Minibinder against a Clostridia YlbF family regulator: design notes

The target is a YlbF family regulator from Clostridia, and the sequence shown may be one domain of it. The binder is a 92-residue helical minibinder. Every structure and every binding effect described here is a computed prediction, not a measurement.

Target: MHNVFAKTRELADAIMQSEIYHQMRAAEEKAMKNPEASAILGEYMEAKGAVEMLLQSGDPDPAALKELSEKMDNCQERLQLIDEIVQLTQTREAFGNLIGQINQLLRFIVSGQVDDGGCGGSCDSCGSCDSCGGCSH

Starting binder: MRRLDRRLPPPERYERVRGRYARHAYLGGEALERGDEREAERLERLMVRDRAEAERLRAAMPGAPELPPPSPEEWEFLLRLELANFRPRRRR

Predicted complex (target, then binder):
Amino acid sequence: MHNVFAKTRELADAIMQSEIYHQMRAAEEKAMKNPEASAILGEYMEAKGAVEMLLQSGDPDPAALKELSEKMDNCQERLQLIDEIVQLTQTREAFGNLIGQINQLLRFIVSGQVDDGGCGGSCDSCGSCDSCGGCSH
Amino acid sequence: MRRLDRRLPPPERYERVRGRYARHAYLGGEALERGDEREAERLERLMVRDRAEAERLRAAMPGAPELPPPSPEEWEFLLRLELANFRPRRRR
Repeated sequence: MHNVFAKTRELADAIMQSEIYHQMRAAEEKAMKNPEASAILGEYMEAKGAVEMLLQSGDPDPAALKELSEKMDNCQERLQLIDEIVQLTQTREAFGNLIGQINQLLRFIVSGQVDDGGCGGSCDSCGSCDSCGGCSH
Repeated sequence: MRRLDRRLPPPERYERVRGRYARHAYLGGEALERGDEREAERLERLMVRDRAEAERLRAAMPGAPELPPPSPEEWEFLLRLELANFRPRRRR
């Protein structure tokens, strides 16, 4: 039917067979199975839930919100010290760079320009992995 | 959803809410598998509300045990969603 969609599927398959995609998926699995990371994520999620409960009360105590927010920040800082989380962050950046390069080529076809997209200085703006079948980083 | 939940006695409402929490976690995991982050986040918000309701119901029941931590399956969804959202600010 449409050769464009067939080639797009082939591109997606090539991305999912890439070394960096597999490294990112492996890093995700290791992070999920790390008991320290799981415990810290649990603390983070409890604090986040408590914030949401306070906001629903309609008269949240500012000091309580501040303490919970600081706990959430502390959890995020501790997560970034875990090797598996560092590896995940690094592989997500590398995968994002791959996607960004692909998006630059595609934008050139449409606009005749490269480097103007969200990837012009940020992999998170190129988080168009969402359009490549989900954000499973 | 909660068509009759407010009419149930507190122990039965508590069990209904726990079951709903587990079902939302299951559906959330499926949403993440298909890349539907918006639906996964919606289901996570429903789980937050369900847990808060379970706490209120538990507090209103004499001698009720503490609310257990999420099951391994429920934790897996929550961890996967939280990990999917865990991205440090880019170097800019």

The starting design lies against a helical surface of the target, using mainly its helices 3 and 4 and the C-terminal loop. On helix 4, binder Trp75 rests on target Gly42 and Met45, Leu78 meets Met45, and Leu79 reaches Met32, Ser38 and Leu41. Leu83 covers target Met32 and Leu88, while its backbone hydrogen-bonds to Arg92. Binder Glu82 pairs with target Lys48, as does Glu44 on helix 3. In the loop, binder Phe86 nestles among target Gln76, Leu79, Gln80 and Ile85, and Pro88 touches Thr89. Each design below is compared with the incumbent, the best design so far.

1. This design is E82R + R87Y. In the incumbent, binder Glu82 on helix 4 forms a salt bridge with target Lys48 and lies against Leu41, Tyr44 and Met45. Arg87, in the loop, only grazes target Asp124 and His137. Should the binder carry E82R + R87Y, its predicted affinity for the target will fall, so the incumbent stays. Neither new side chain is placed reliably enough to read contacts from. A likely factor is charge: E82R sets a positive residue where a negative one met Lys48. The share due to R87Y is unknown.

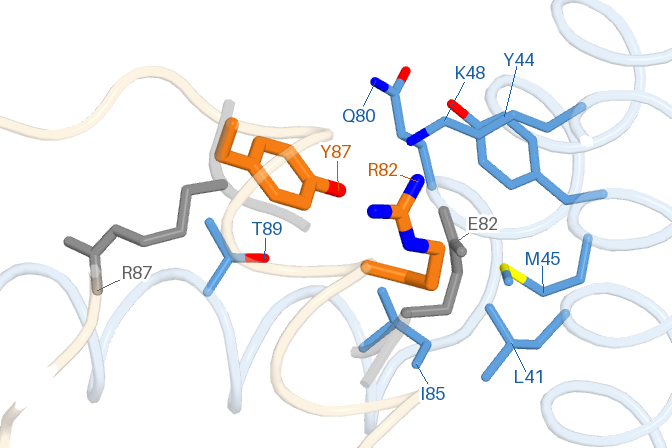
E82R + R87Y near target Leu41, Tyr44, Met45, Lys48, Gln80, Ile85 and Thr89, with the old side chains gray, the new ones orange and the target's residues blue. Only one of the repeated predictions is pictured each time, with dashes for its possible hydrogen bonds; a bond that most other predictions lack is treated as absent in the text.

2. This design is L78R + R87F. Binder Leu78, on helix 4, rests on target Met45 in the incumbent; Arg87 has its slight loop contacts with Asp124 and His137. Judged against the incumbent, L78R + R87F confers diminished predicted binding to the target and is not carried forward. The model gives no dependable position for Arg78 or Phe87. L78R probably costs something by exchanging a greasy side chain for a charged one beside Met45, but the pair cannot be separated.

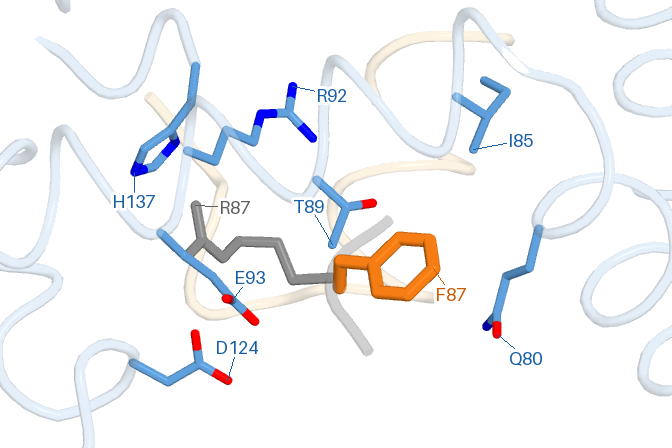
R87F, laid onto the earlier design's pose, near target Gln80, Ile85, Thr89, Arg92, Glu93, Asp124 and His137.

3. This design is a single replacement, L79A. Binder Leu79 sits mid-helix 4, against target Met32, Ser38 and Leu41. Status of L79A: predicted affinity far improved over the incumbent, and the design becomes the new incumbent. The binder's pose shifts. Ala79 now touches target Met32 and Met45, while binder Glu82 gives up its contact with Leu41. The smaller side chain may let helix 4 settle better against the target, an inference from size and the changed pose.

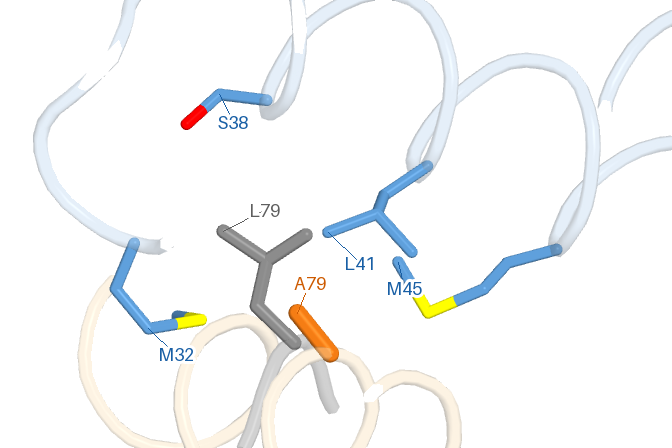
L79A near target Met32, Ser38, Leu41 and Met45.

4. This design is L32Y + A79M. Binder Leu32, on helix 2, makes only marginal contact with target Arg25. Ala79 on helix 4 lies against Met32 and Met45. Predicted binding to the target after L32Y + A79M is much reduced, and the incumbent stays. Neither new side chain has a trustworthy position. Methionine is much bulkier than alanine, so crowding at 79 is a plausible cause, though L32Y may contribute.

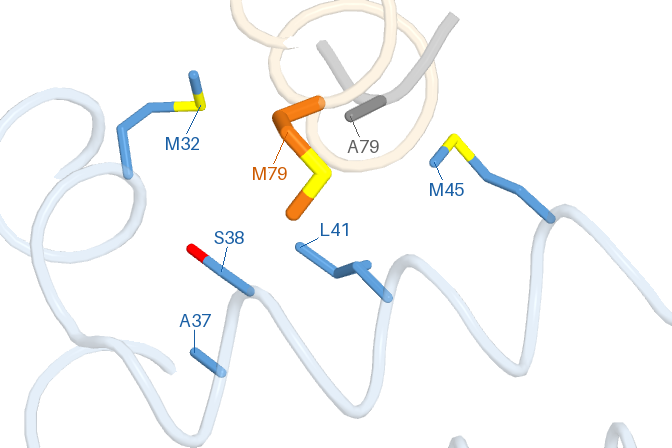
A79M near target Met32, Ala37, Ser38, Leu41 and Met45.

5. This design is W75Y alone. Binder Trp75, near the start of helix 4, now rests on target Ser38 and Met45. With W75Y introduced, the predicted affinity of the binder for the target falls, and the incumbent stays. Tyr75 keeps Met45 but loses Ser38, and the backbone hydrogen bond from binder Arg89 to target Gln80 also disappears. Tyrosine is aromatic but smaller than tryptophan, which probably leaves this patch less well covered.

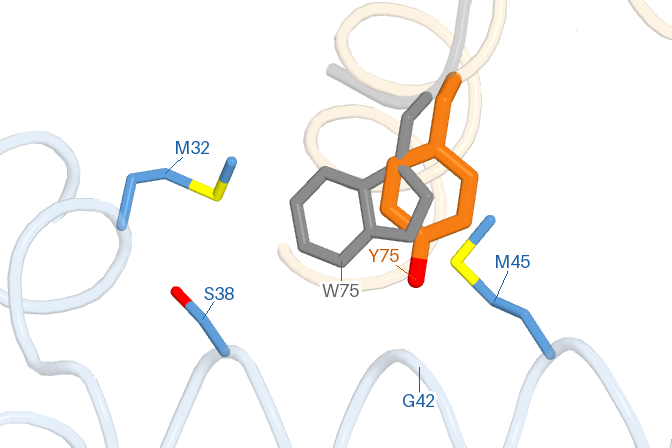
W75Y near target Met32, Ser38, Gly42 and Met45.

6. This design is E30Q + A52I. Binder Glu30, on helix 2, has no steady contact with the target; Ala52, on helix 3, just reaches target Gln56. E30Q + A52I is predicted to be beneficial for binding the target relative to the incumbent, and both replacements are carried forward. Ile52 now lies firmly against Gln56, while Gln30 still touches nothing steadily. Nearby, binder Arg51 gains a salt bridge with target Glu52, contact with Gly49 and a side-chain hydrogen bond to Gly49's backbone. The larger greasy surface of Ile52 is a plausible contributor, but E30Q is not ruled out.

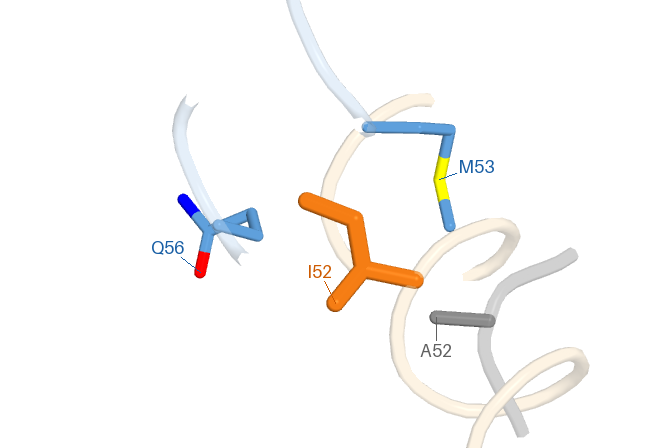
A52I near target Met53 and Gln56.

7. This design is A79V + L83A, both on helix 4. Binder Ala79 touches target Met32 and Met45; Leu83 covers Met32 and Leu88, with its backbone hydrogen-bonded to Arg92. Should the binder carry A79V + L83A, its predicted affinity for the target will fall sharply, so the incumbent stays. The positions of both new side chains are too uncertain to interpret. L83A removes much of the greasy bulk facing Met32 and Leu88, a likely loss, while A79V adds bulk at 79; their shares are not separable.

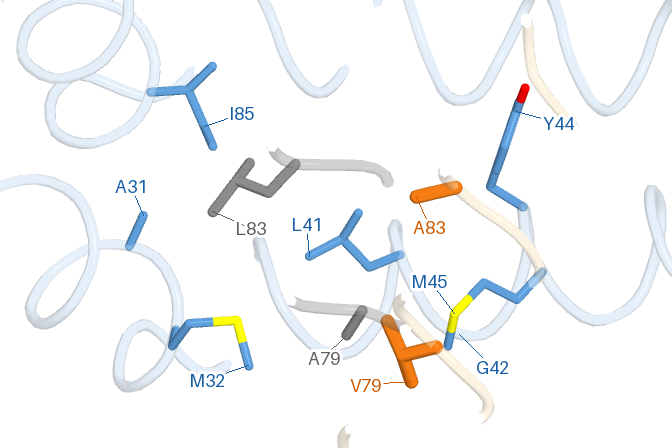
A79V + L83A, laid onto the earlier design's pose, near target Ala31, Met32, Leu41, Gly42, Tyr44, Met45 and Ile85.

8. This design is L32I + A79V. Binder Leu32 on helix 2 still makes only a faint contact with target Arg25, and Ala79 on helix 4 still lies against Met32 and Met45. Judged against the incumbent, L32I + A79V confers far weaker predicted binding to the target, and neither replacement is kept. No reliable contacts can be read for Ile32 or Val79. Valine's extra size at 79 may be poorly tolerated, though L32I is present too.

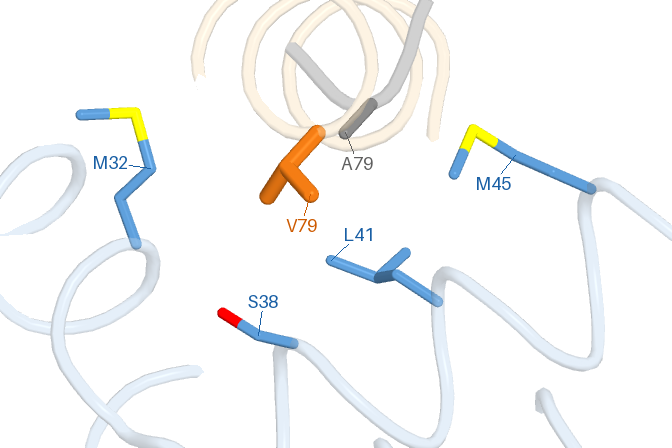
A79V near target Met32, Ser38, Leu41 and Met45.

9. This design is I52A + A79L, which restores the starting residue at both positions. Binder Ile52 on helix 3 lies against target Gln56, and Ala79 on helix 4 against Met32 and Met45. Status of I52A + A79L: predicted affinity far below the incumbent's, which stays. Ala52 only brushes target Met53. Leu79 touches Met32 and Leu41, Trp75 gains Gly42, and Leu78 gains Met45. Against that, binder Glu33 loses its salt bridge with target Arg25, and Arg51 loses its contacts with Gly49. Added greasy contact does not rescue the design; the bulk of Leu79 may again be unfavorable.

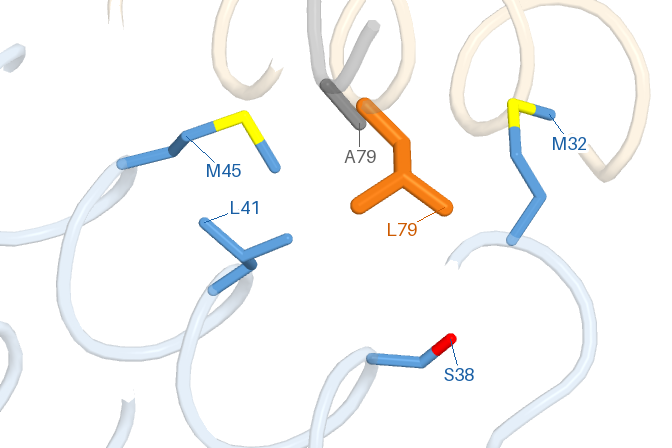
A79L near target Met32, Ser38, Leu41 and Met45.

10. This design is E33Y + W75L. Binder Glu33, on helix 2, forms a salt bridge with target Arg25, and Trp75, on helix 4, rests on Ser38 and Met45. Predicted binding to the target after E33Y + W75L is greatly reduced, and the incumbent stays. Neither new side chain is confidently placed. The pair gives up a negative charge facing Arg25 and an aromatic ring facing Met45, and either loss could matter.

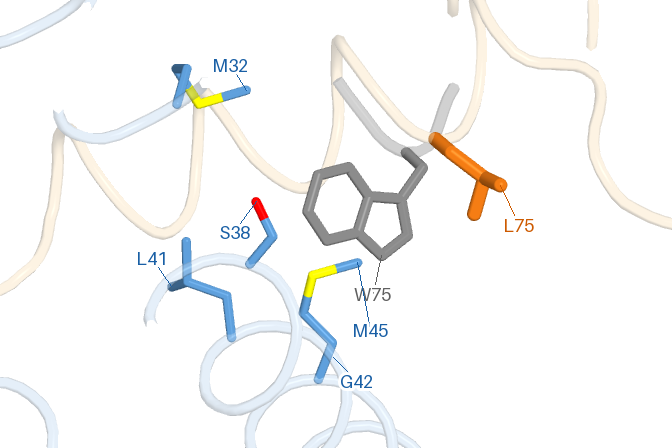
W75L near target Met32, Ser38, Leu41, Gly42 and Met45.

11. This design is E44S + R89E. Binder Glu44, on helix 3, pairs with target Lys48 although the like-charged Glu52 is close; Arg89, in the loop, forms a salt bridge with Asp73. With E44S + R89E introduced, the predicted affinity of the binder for the target falls, and the incumbent stays. Ser44 has no steady target contact, and Glu89 only skims Gln80. Binder Glu33 also loses its salt bridge with Arg25, and Arg51 its contact with Met53. Loss of opposite-charge pairing is the likely theme, without showing which replacement costs more.

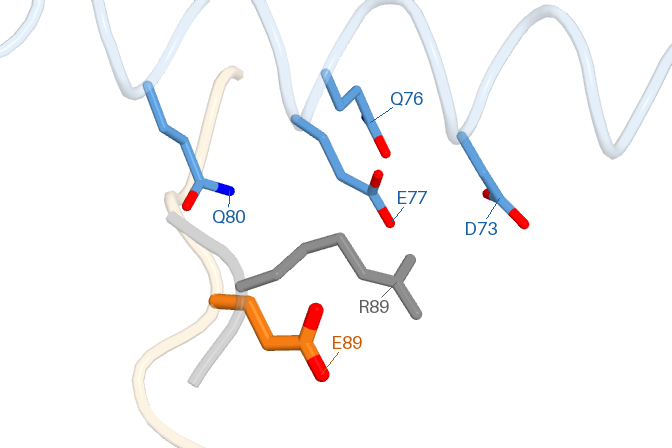
R89E near target Asp73, Gln76, Glu77 and Gln80.

12. This design is R80I alone. Binder Arg80, on helix 4, pairs with target Glu28 and lies along Met32, despite having like-charged Arg25 nearby. R80I is predicted to be strongly detrimental to binding the target relative to the incumbent, which stays. The model does not settle where Ile80 goes. Isoleucine is greasy but uncharged, so it cannot replace the salt bridge with Glu28, the probable reason for the drop.

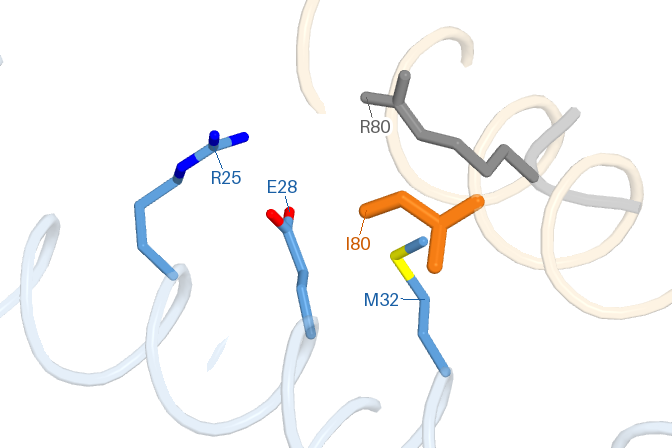
R80I near target Arg25, Glu28 and Met32.

13. This design is E33K + L83M. Binder Glu33 on helix 2 pairs with target Arg25; Leu83 on helix 4 covers Met32 and Leu88 and hydrogen-bonds through its backbone to Arg92. Should the binder carry E33K + L83M, its predicted affinity for the target will fall by a wide margin, so the incumbent stays. Contacts for Lys33 and Met83 remain unresolved. E33K probably hurts by turning attraction to Arg25 into repulsion; the effect of L83M cannot be isolated.

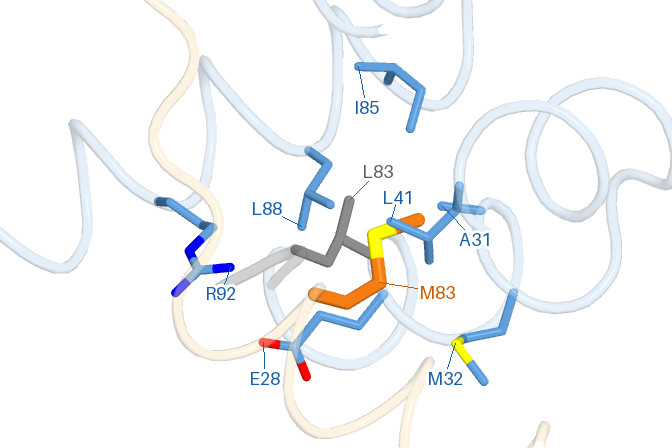
L83M near target Glu28, Ala31, Met32, Leu41, Ile85, Leu88 and Arg92.

14. This design is E15R + R20A, both on helix 2. Neither binder Glu15 nor Arg20 has a steady contact with the target. Judged against the incumbent, E15R + R20A confers improved predicted binding to the target, and the design becomes the new incumbent. Arg15 and Ala20 make no steady contact either, so the contacts do not explain the gain, nor show which replacement supplies it.

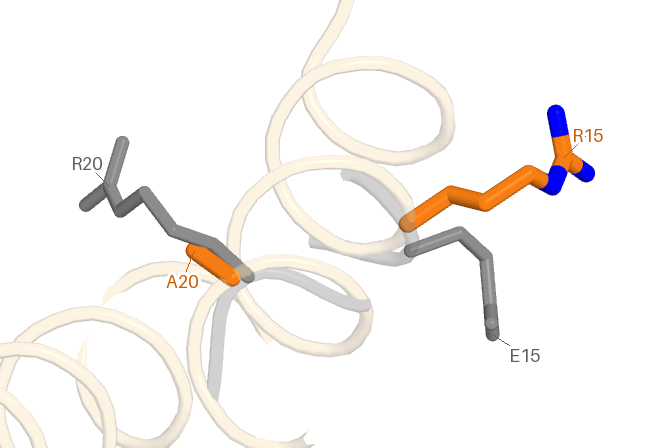
E15R + R20A on binder helix 2, with no target residue close enough to be drawn.

15. This design is W75M alone. Binder Trp75 on helix 4 rests on target Ser38 and Met45. Status of W75M: predicted affinity far lower than the incumbent's, which stays. Met75 retains only a glancing contact with Met45. Methionine is greasy but lacks tryptophan's broad aromatic surface, and that loss is the likely cause.

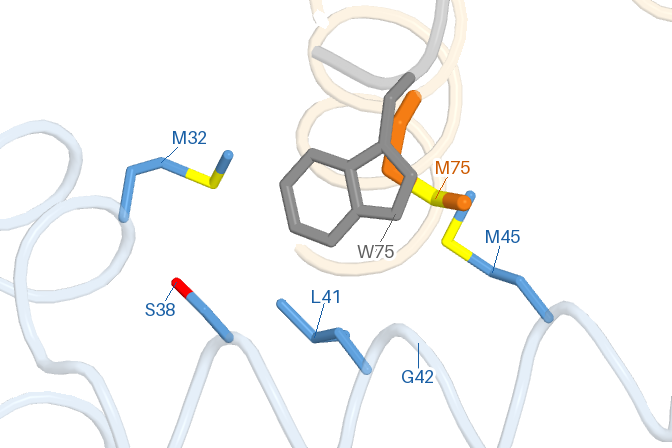
W75M near target Met32, Ser38, Leu41, Gly42 and Met45.

16. This design is Y21F alone. Binder Tyr21, on helix 2, has no steady target contact. Predicted binding to the target after Y21F is about unchanged, and the incumbent stays. Phe21 has no steady contact either, which fits a position where losing a hydroxyl group matters little to the interface.

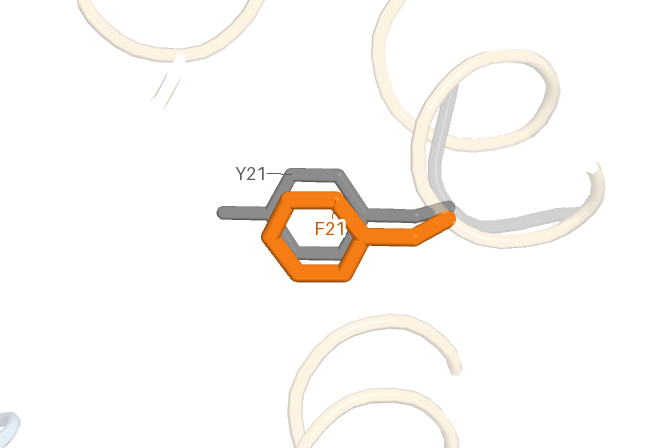
Y21F on binder helix 2, with no target residue close enough to be drawn.

The overall best is the fourteenth design, which carries E15R, R20A, E30Q, A52I and L79A. It is predicted to bind far better than the starting design, with a confidently modelled interface.

Final binder: MRRLDRRLPPPERYRRVRGAYARHAYLGGQALERGDEREAERLERLMVRDRIEAERLRAAMPGAPELPPPSPEEWEFLARLELANFRPRRRR

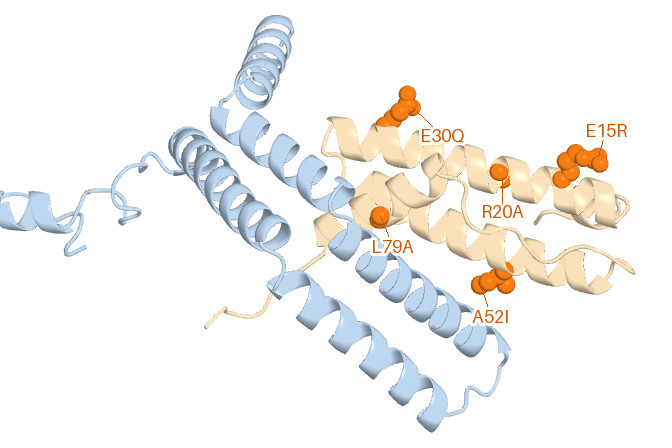
The whole final complex, with the target pale blue, the binder pale orange, and the side chains that differ from the start shown as orange spheres.

What this target wants from a binder, as far as the predictions favor anything, is a well-fitted helix 4 framed by charge pairs. Position 75 favors tryptophan against target Ser38 and Met45: tyrosine alone is worse and methionine alone far worse. Position 79 favors small alanine beside Met32 and Met45. L79A helps greatly by itself, and every design that puts valine, leucine or methionine back there does far worse, though always with a second replacement. Leucine at 83 looks worth keeping against Met32 and Leu88, with the same reservation.

Charge should complement the target. Arginine at 80 suits Glu28, and its loss alone is costly. Glutamates at 33, 44 and 82 suit Arg25 and Lys48, and arginine at 89 can pair with Asp73, but those positions are tested only in pairs. Isoleucine at 52 is favored against Gln56, also without isolated proof. Things to avoid are bulk at 79, a shrunken or non-aromatic residue at 75, and positive charge facing Arg25 or Lys48. Helix 2 positions away from the target can still shift the prediction, as E15R + R20A does, for reasons the contacts leave open.